A minibinder against a Methanobacteriales protein adenylyltransferase

A methionine on a target helix sat amid the mostly nonpolar surface covered by the starting design, with charged side chains toward the edges. The target was a protein adenylyltransferase from Methanobacteriales, possibly just one domain of it, and the binder was a 63-residue helical miniprotein. All structures and binding effects here came from calculation, not experiment.

Target: MLSELFKTQERLNILHEVFLRDEIRVTEISKDTNTSKGLVSRFLKEMEKEGLLERKGLKYYNKNTPLVKAIKVMLNLNILKWEEISPSWAQSAALYGSWASGTNTDESDIDIWIKTDKAPSTHELNQLYSKLSSRTSSDVHILILTPEKLDDIKLNDPPFYNSLMKTSLVIEGEPV

Starting binder: MLEERKKKAEELFEKFEKRAEEHKKENDAYEILYRTSKILLSSNKERYIELAEYVLEFFLKNQ

This is the structural model for those sequences.
């Protein structure tokens, strides 16, 4: 069942686009995924049968259940595939913000922090941004956490520091 | 409690893992679920372990 939802790249693309919206129309999903209306229509009916969407007339609505949130976070992790792009200078890395919590929209940025002893060069950062841009059209915000930066955040923005410690989803290396 | 939730999620993952080994060449979904579940379970945070539980229960329930 869930294996059928993730069976093809076309289905993964549809899931991603659908879960960015509260109101879903076949024609918009078909256009944005470059997938036939017939295929999209059949897959949305499967998703509704599984309890992920609610149909009302010609439209579908995201049910925003805990299961939908969980699937969404797994899709977000799969889009990133951090292990394939992780830079050699990263000691650890984590996803935070809406992509980690599964509350992201098509307007959300992707928030990533990377822990390192020494800040990467501009060239090293640009290489990482280039790899990320091939995976998503969303803007990526990378926070570089050197020891100095961590100390600065602790001192000058304790609520943000505490939020990072509580809510980060570590995707590489050790948690803080 | 985090320990109880972690134990339940790890049991679900073991059942999933056995099923995935039988089917891994048939469908990329098993690799996606394996890899992403490992990340969530390794977090040691109840919020992410709970997400893994939801997906693993859903997968196993409909086999």

The binder's second and third helices met around that methionine, target M74. Each step altered the binder and was compared with the working design, the best one so far.

Step 1 changed I to L at position 32, S to A at 37, L to I at 41 and F to Y at 59. Predicted affinity stayed about level, and nothing was kept. Binder L32 traded target L12 for F6 while staying against N78, and Y59 lay on target L2 as the phenylalanine had. Positions 37 and 41 remained largely out of contact.

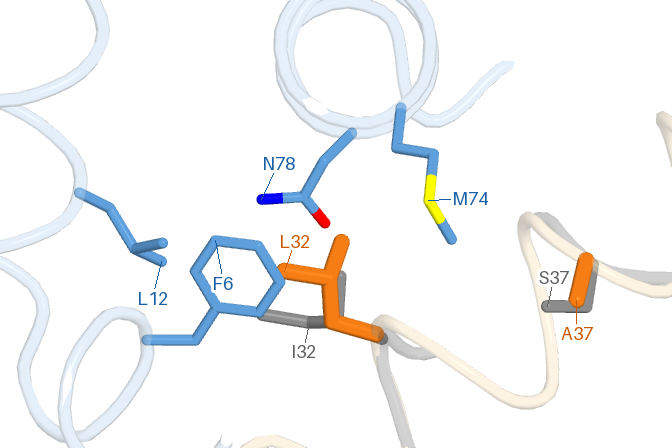
I to L at 32 and S to A at 37 near target F6, L12, M74 and N78, with old side chains gray, new ones orange and target residues blue. These views use one predicted model apiece and draw its polar contacts as dashes; some don't hold up in repeat predictions, and the text doesn't count them.

Step 2 changed L to E at position 40, Y to M at 48, L to Q at 51 and V to F at 55. The calculation strongly disfavored the set and could not place the binder reliably. The original residues had covered a nonpolar stretch including target A70, V73, M74, L77 and L169. Burying a charge or an amide there is probably costly, though no single change could be blamed.

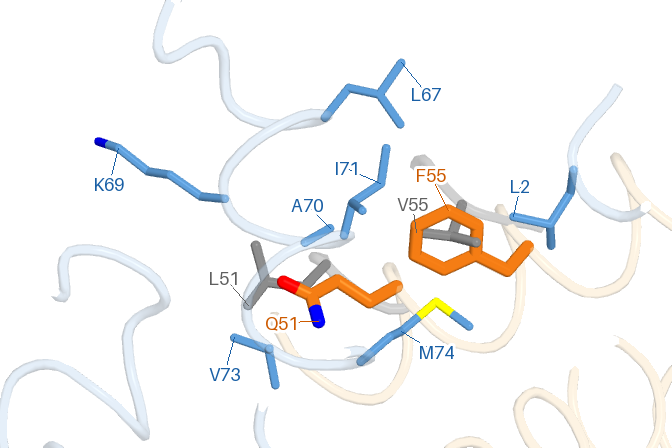
V to F at 55 and L to Q at 51 near target A70, V73 and M74.

Step 3 changed I to L at position 32 and V to L at 55. Predicted affinity increased, and this became the working design. Binder L55 kept the valine's contacts with target A70 and M74 and also reached I71, while L32 shifted from target L12 to M74. Closer nonpolar packing around the methionine may have outweighed the contacts that binder Y30 and L33 lost with the target's first helix.

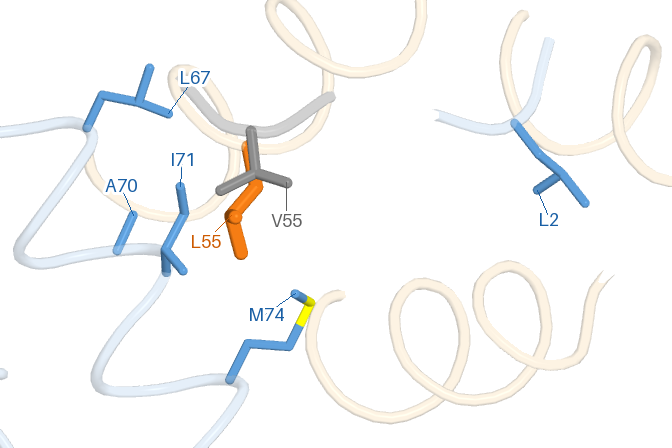
V to L at 55 near target A70, I71 and M74.

Step 4 changed A to V at position 29 and L to R at 55. The result was a large predicted loss. Binder V29 added target S3 to its contact with F6, but R55 gave up target A70 and I71, retaining only M74. A charge in this greasy recess was the likelier cause.

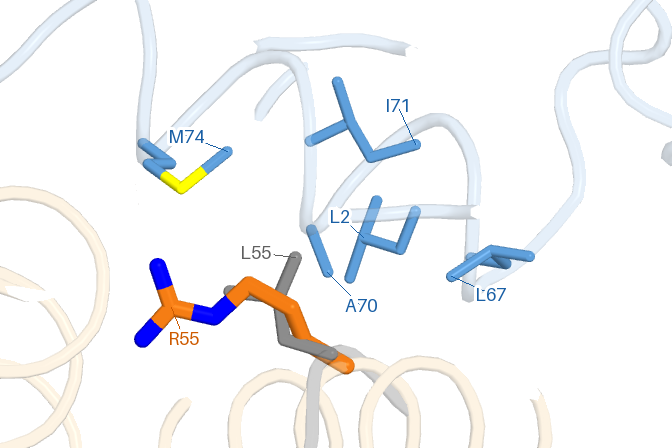
L to R at 55 near target A70, I71 and M74.

Step 5 changed I to L at position 39 and R to E at 47. The pair was predicted to be harmless but no better, and was dropped. Binder L39 held target L77 and L169 and added I171, whereas E47 left target T167 and only grazed S101. Either both effects were small or they canceled.

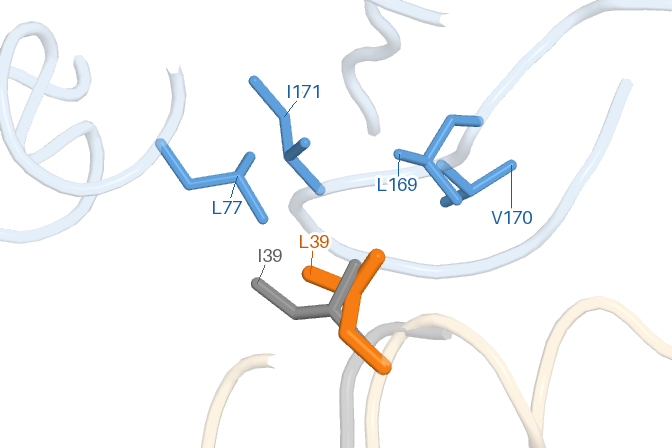
I to L at 39 near target L77, L169 and I171.

Step 6 changed I to L at position 39, L to W at 55, F to V at 59 and Q to I at 63. Predicted affinity decreased sharply. Binder W55 reached target F6 but lost A70, and binder Y54 came off target L67, suggesting that the big ring displaced the third helix. Binder V59 nearly lost touch with target L2 and S3. New contacts from binder L39 to target I171 and from I63 to target L2 did not compensate.

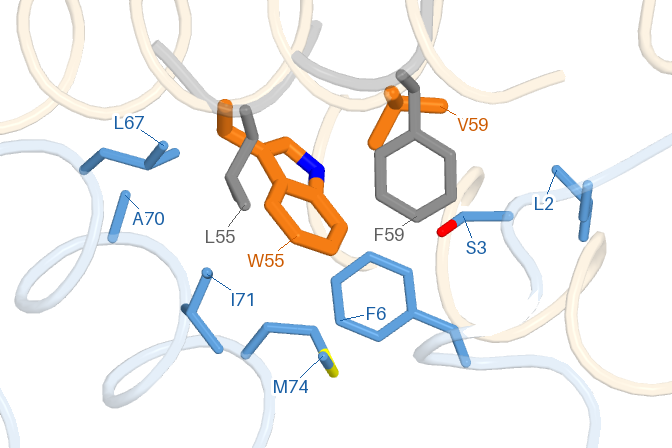
L to W at 55 and F to V at 59 near target L2, F6, A70 and M74.

Step 7 changed K to S at position 45 and L to Y at 51. There was no clear predicted gain or loss, so neither was kept. Where leucine had touched only target A70, Y51 also lay against K69, V73 and S101 and hydrogen-bonded to the S101 backbone. The short S45, however, lost the lysine's bonds to the backbone of target M165 and S168, possibly offsetting this.

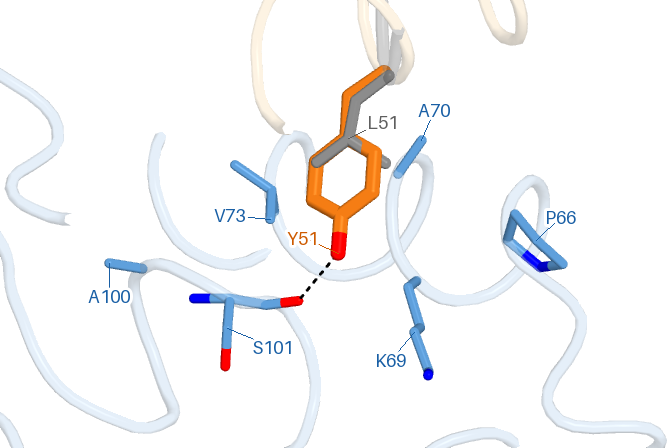
L to Y at 51 near target K69, A70, V73 and S101.

Step 8 changed K to I at position 25, D to L at 28, L to V at 33 and L to Y at 51. This was computed to be favorable, and all were carried forward. Binder Y51 repeated its contacts from step 7, now with K45 intact. The aspartate at 28 had made no lasting contact, but leucine settled against target K7, T8 and L12. Binder I25 stayed clear of the target, V33 eased away from target M74, and binder K61 formed a salt bridge with target E50. Wider coverage at 28 and 51 plausibly helped, though neither was tested alone.

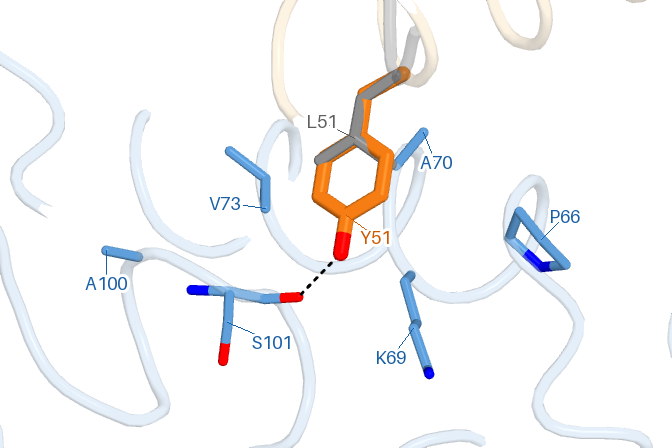
L to Y at 51 with target P66, K69, A70, V73, A100 and S101.

Step 9 changed L to M at position 28, L to F at 40, Y to F at 54 and F to L at 59. The calculation had no real preference, and the working design stood. Binder M28 lost target K7, F40 gained target V73, L59 gained target F6, and F54 still covered target P66 and L67. These sites appeared to tolerate some nonpolar exchange.

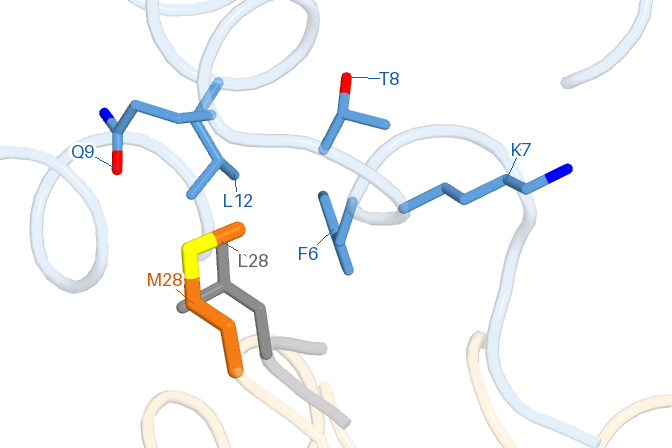
L to M at 28 near target K7, T8 and L12.

Step 10 changed L to V at position 40, Y to L at 48, N to F at 62 and Q to K at 63. The combination was predicted to be harmful. Binder V40 scarcely reached target L169, while L48 kept L169 but lost target A100 and the backbone bond to T167. Thinner packing there may have been responsible. Binder K63 also left target M1, and neither F62 settling on target L2 and E50 nor new hydrogen bonds from binder R47 made up the difference.

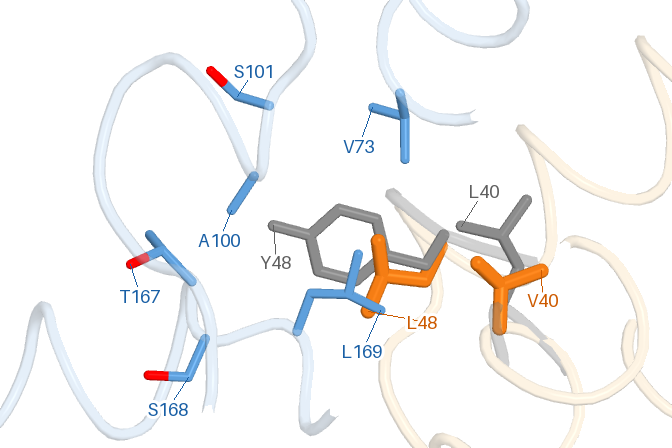
Y to L at 48 and L to V at 40 near target A100, T167 and L169.

Step 11 changed H to K at position 23 and K to G at 24. Predicted affinity was essentially unchanged, and the pair was set aside. Both sites, where the binder's first helix runs into a loop, made no sustained target contact before or after.

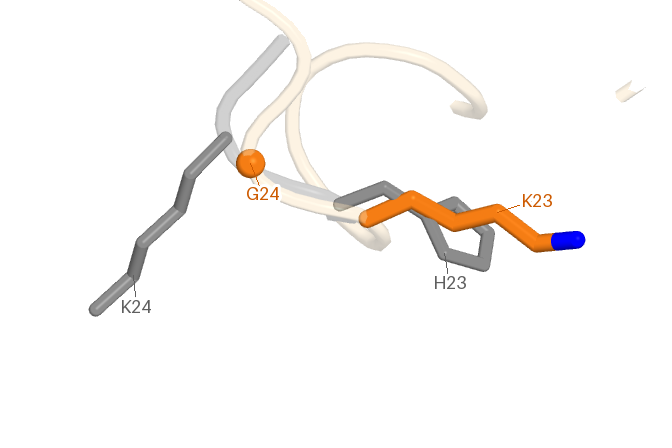
H to K at 23 and K to G at 24, with no target residue close enough to draw.

Step 12 changed L to F at position 32, Y to F at 51 and 54, and F to G at 59. The calculation disfavored them. The new phenylalanines kept their predecessors' neighbors, but F51 lacked the hydroxyl to bond with target S101. Binder G59 lost target S3, and binder L28 slipped off target L12. The missing bond or a helix weakened by glycine could each have contributed.

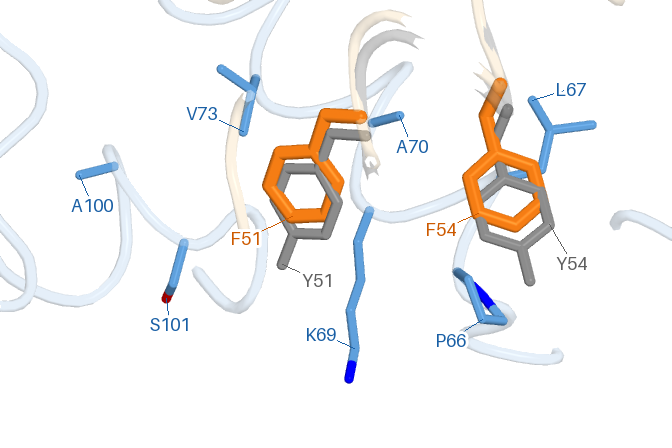
Y to F at 51 and 54 near target P66, L67, V73 and S101.

Step 13 changed Y to H at position 48 and Q to N at 63. The predicted effect was neutral, and neither was adopted. Binder H48 retained only target L169, losing A100 and T167, and N63 left target M1 to brush S3. The contacts did not explain why this cost so little.

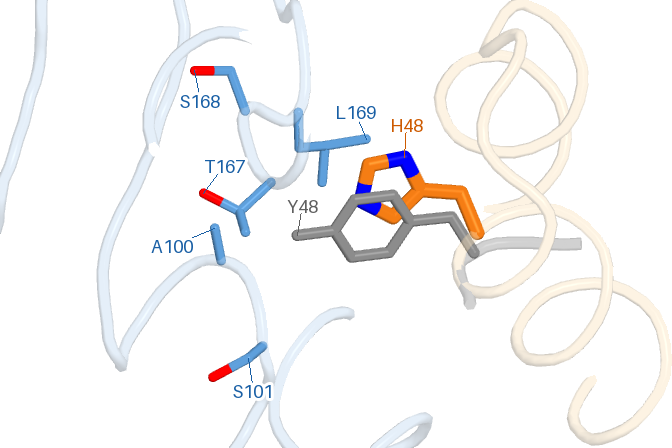
Y to H at 48 near target A100, T167 and L169.

Step 14 changed E to Y at position 26, K to S at 45, F to Y at 59 and Q to N at 63. Predicted affinity held roughly steady, leaving the working design in place. Binder S45 again lost the lysine's backbone bonds, Y26 stayed off the target and Y59 left target S3, which N63 now hydrogen-bonded. Those lysine bonds seemed dispensable.

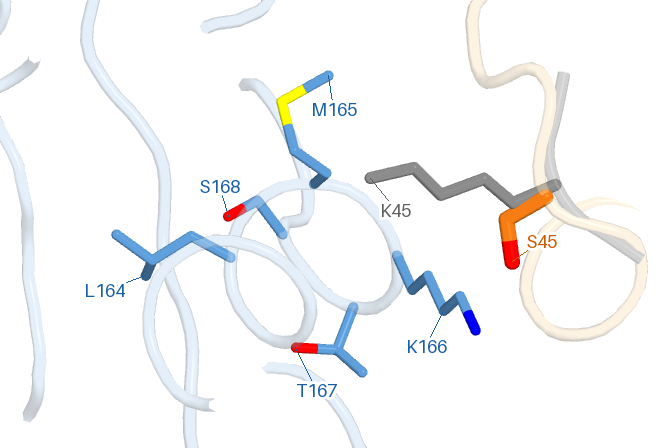
K to S at 45 near target M165, K166 and S168.

Step 15 changed L to K at position 40 and K to A at 45. A large predicted loss followed, with no dependable binding arrangement. Since serine had been tolerated at 45, suspicion fell on the charge at 40, where leucine had rested on target L169, although alanine was never tested separately.

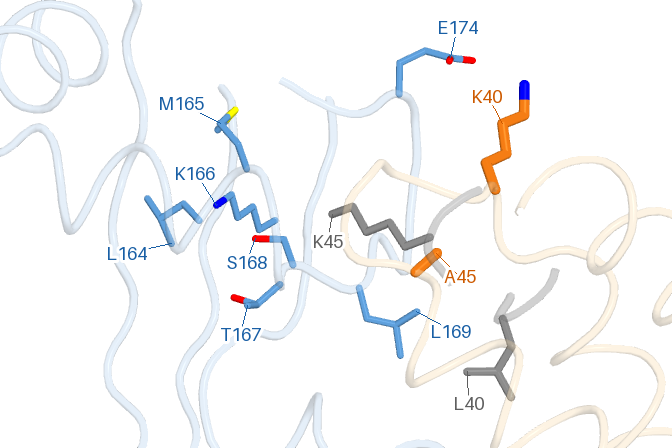
L to K at 40 and K to A at 45, laid onto the earlier design's pose near target M165, S168 and L169.

Step 16 changed K to S at position 45 and Y to H at 48. Together they were computed to be about neutral and were not kept. Binder S45 only skimmed target K166 and T167, while H48 stayed on target L169 and bonded to the backbone of A100 instead of T167. This edge apparently accepted different polar arrangements.

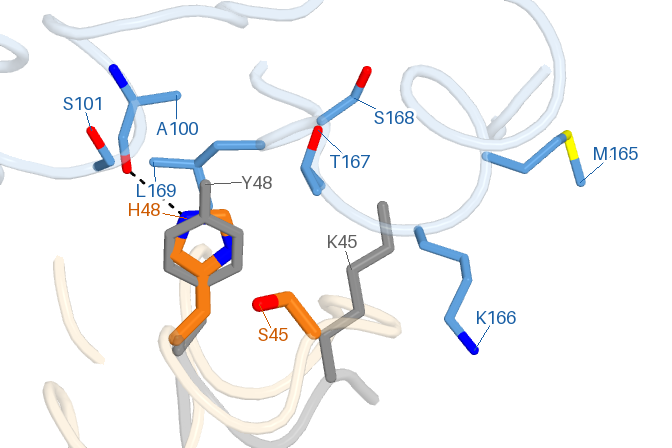
Y to H at 48 and K to S at 45 near target A100, K166, T167 and L169.

The best design overall came from step 8, carrying I25, L28, L32, V33, Y51 and L55. Its predicted affinity exceeded the starting design's, and its interface was modelled with confidence.

Final binder: MLEERKKKAEELFEKFEKRAEEHKIENLAYELVYRTSKILLSSNKERYIEYAEYLLEFFLKNQ

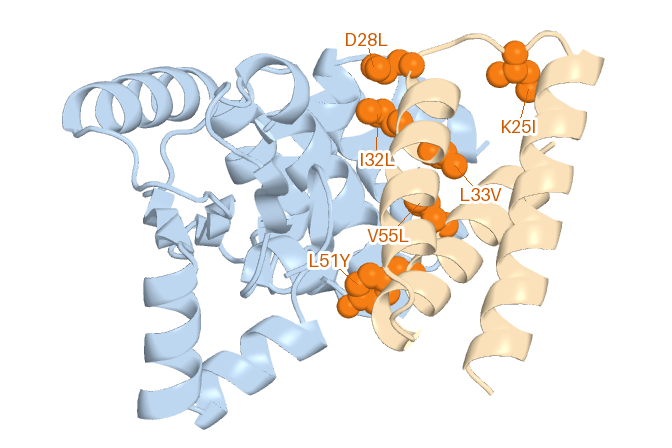
The final complex, with the target pale blue, the binder pale orange and side chains that differ from the start as orange spheres.

The predictions favored a nonpolar core, with leucine at binder positions 32 and 55 around target M74, and leucine or phenylalanine at 40 against target L169. Binder T36 and I39 covered target L77, and F58 lay among target L2, F6, L67 and I71, though 36 and 58 were never varied. Around that core, the preferred designs had leucine or methionine at 28 by target L12, tyrosine at 51 reaching the target S101 backbone, tyrosine or histidine at 48, and an aromatic ring at 54 over target P66 and L67. Positions 23, 24, 45 and 63 looked more forgiving.

Judging from changes that always came in combination, the calculations argued most strongly against a charge at 40 or 55 and a bulky aromatic ring at 55. More tentatively, they disfavored valine at 40, leucine or methionine at 48, and glycine or valine at 59.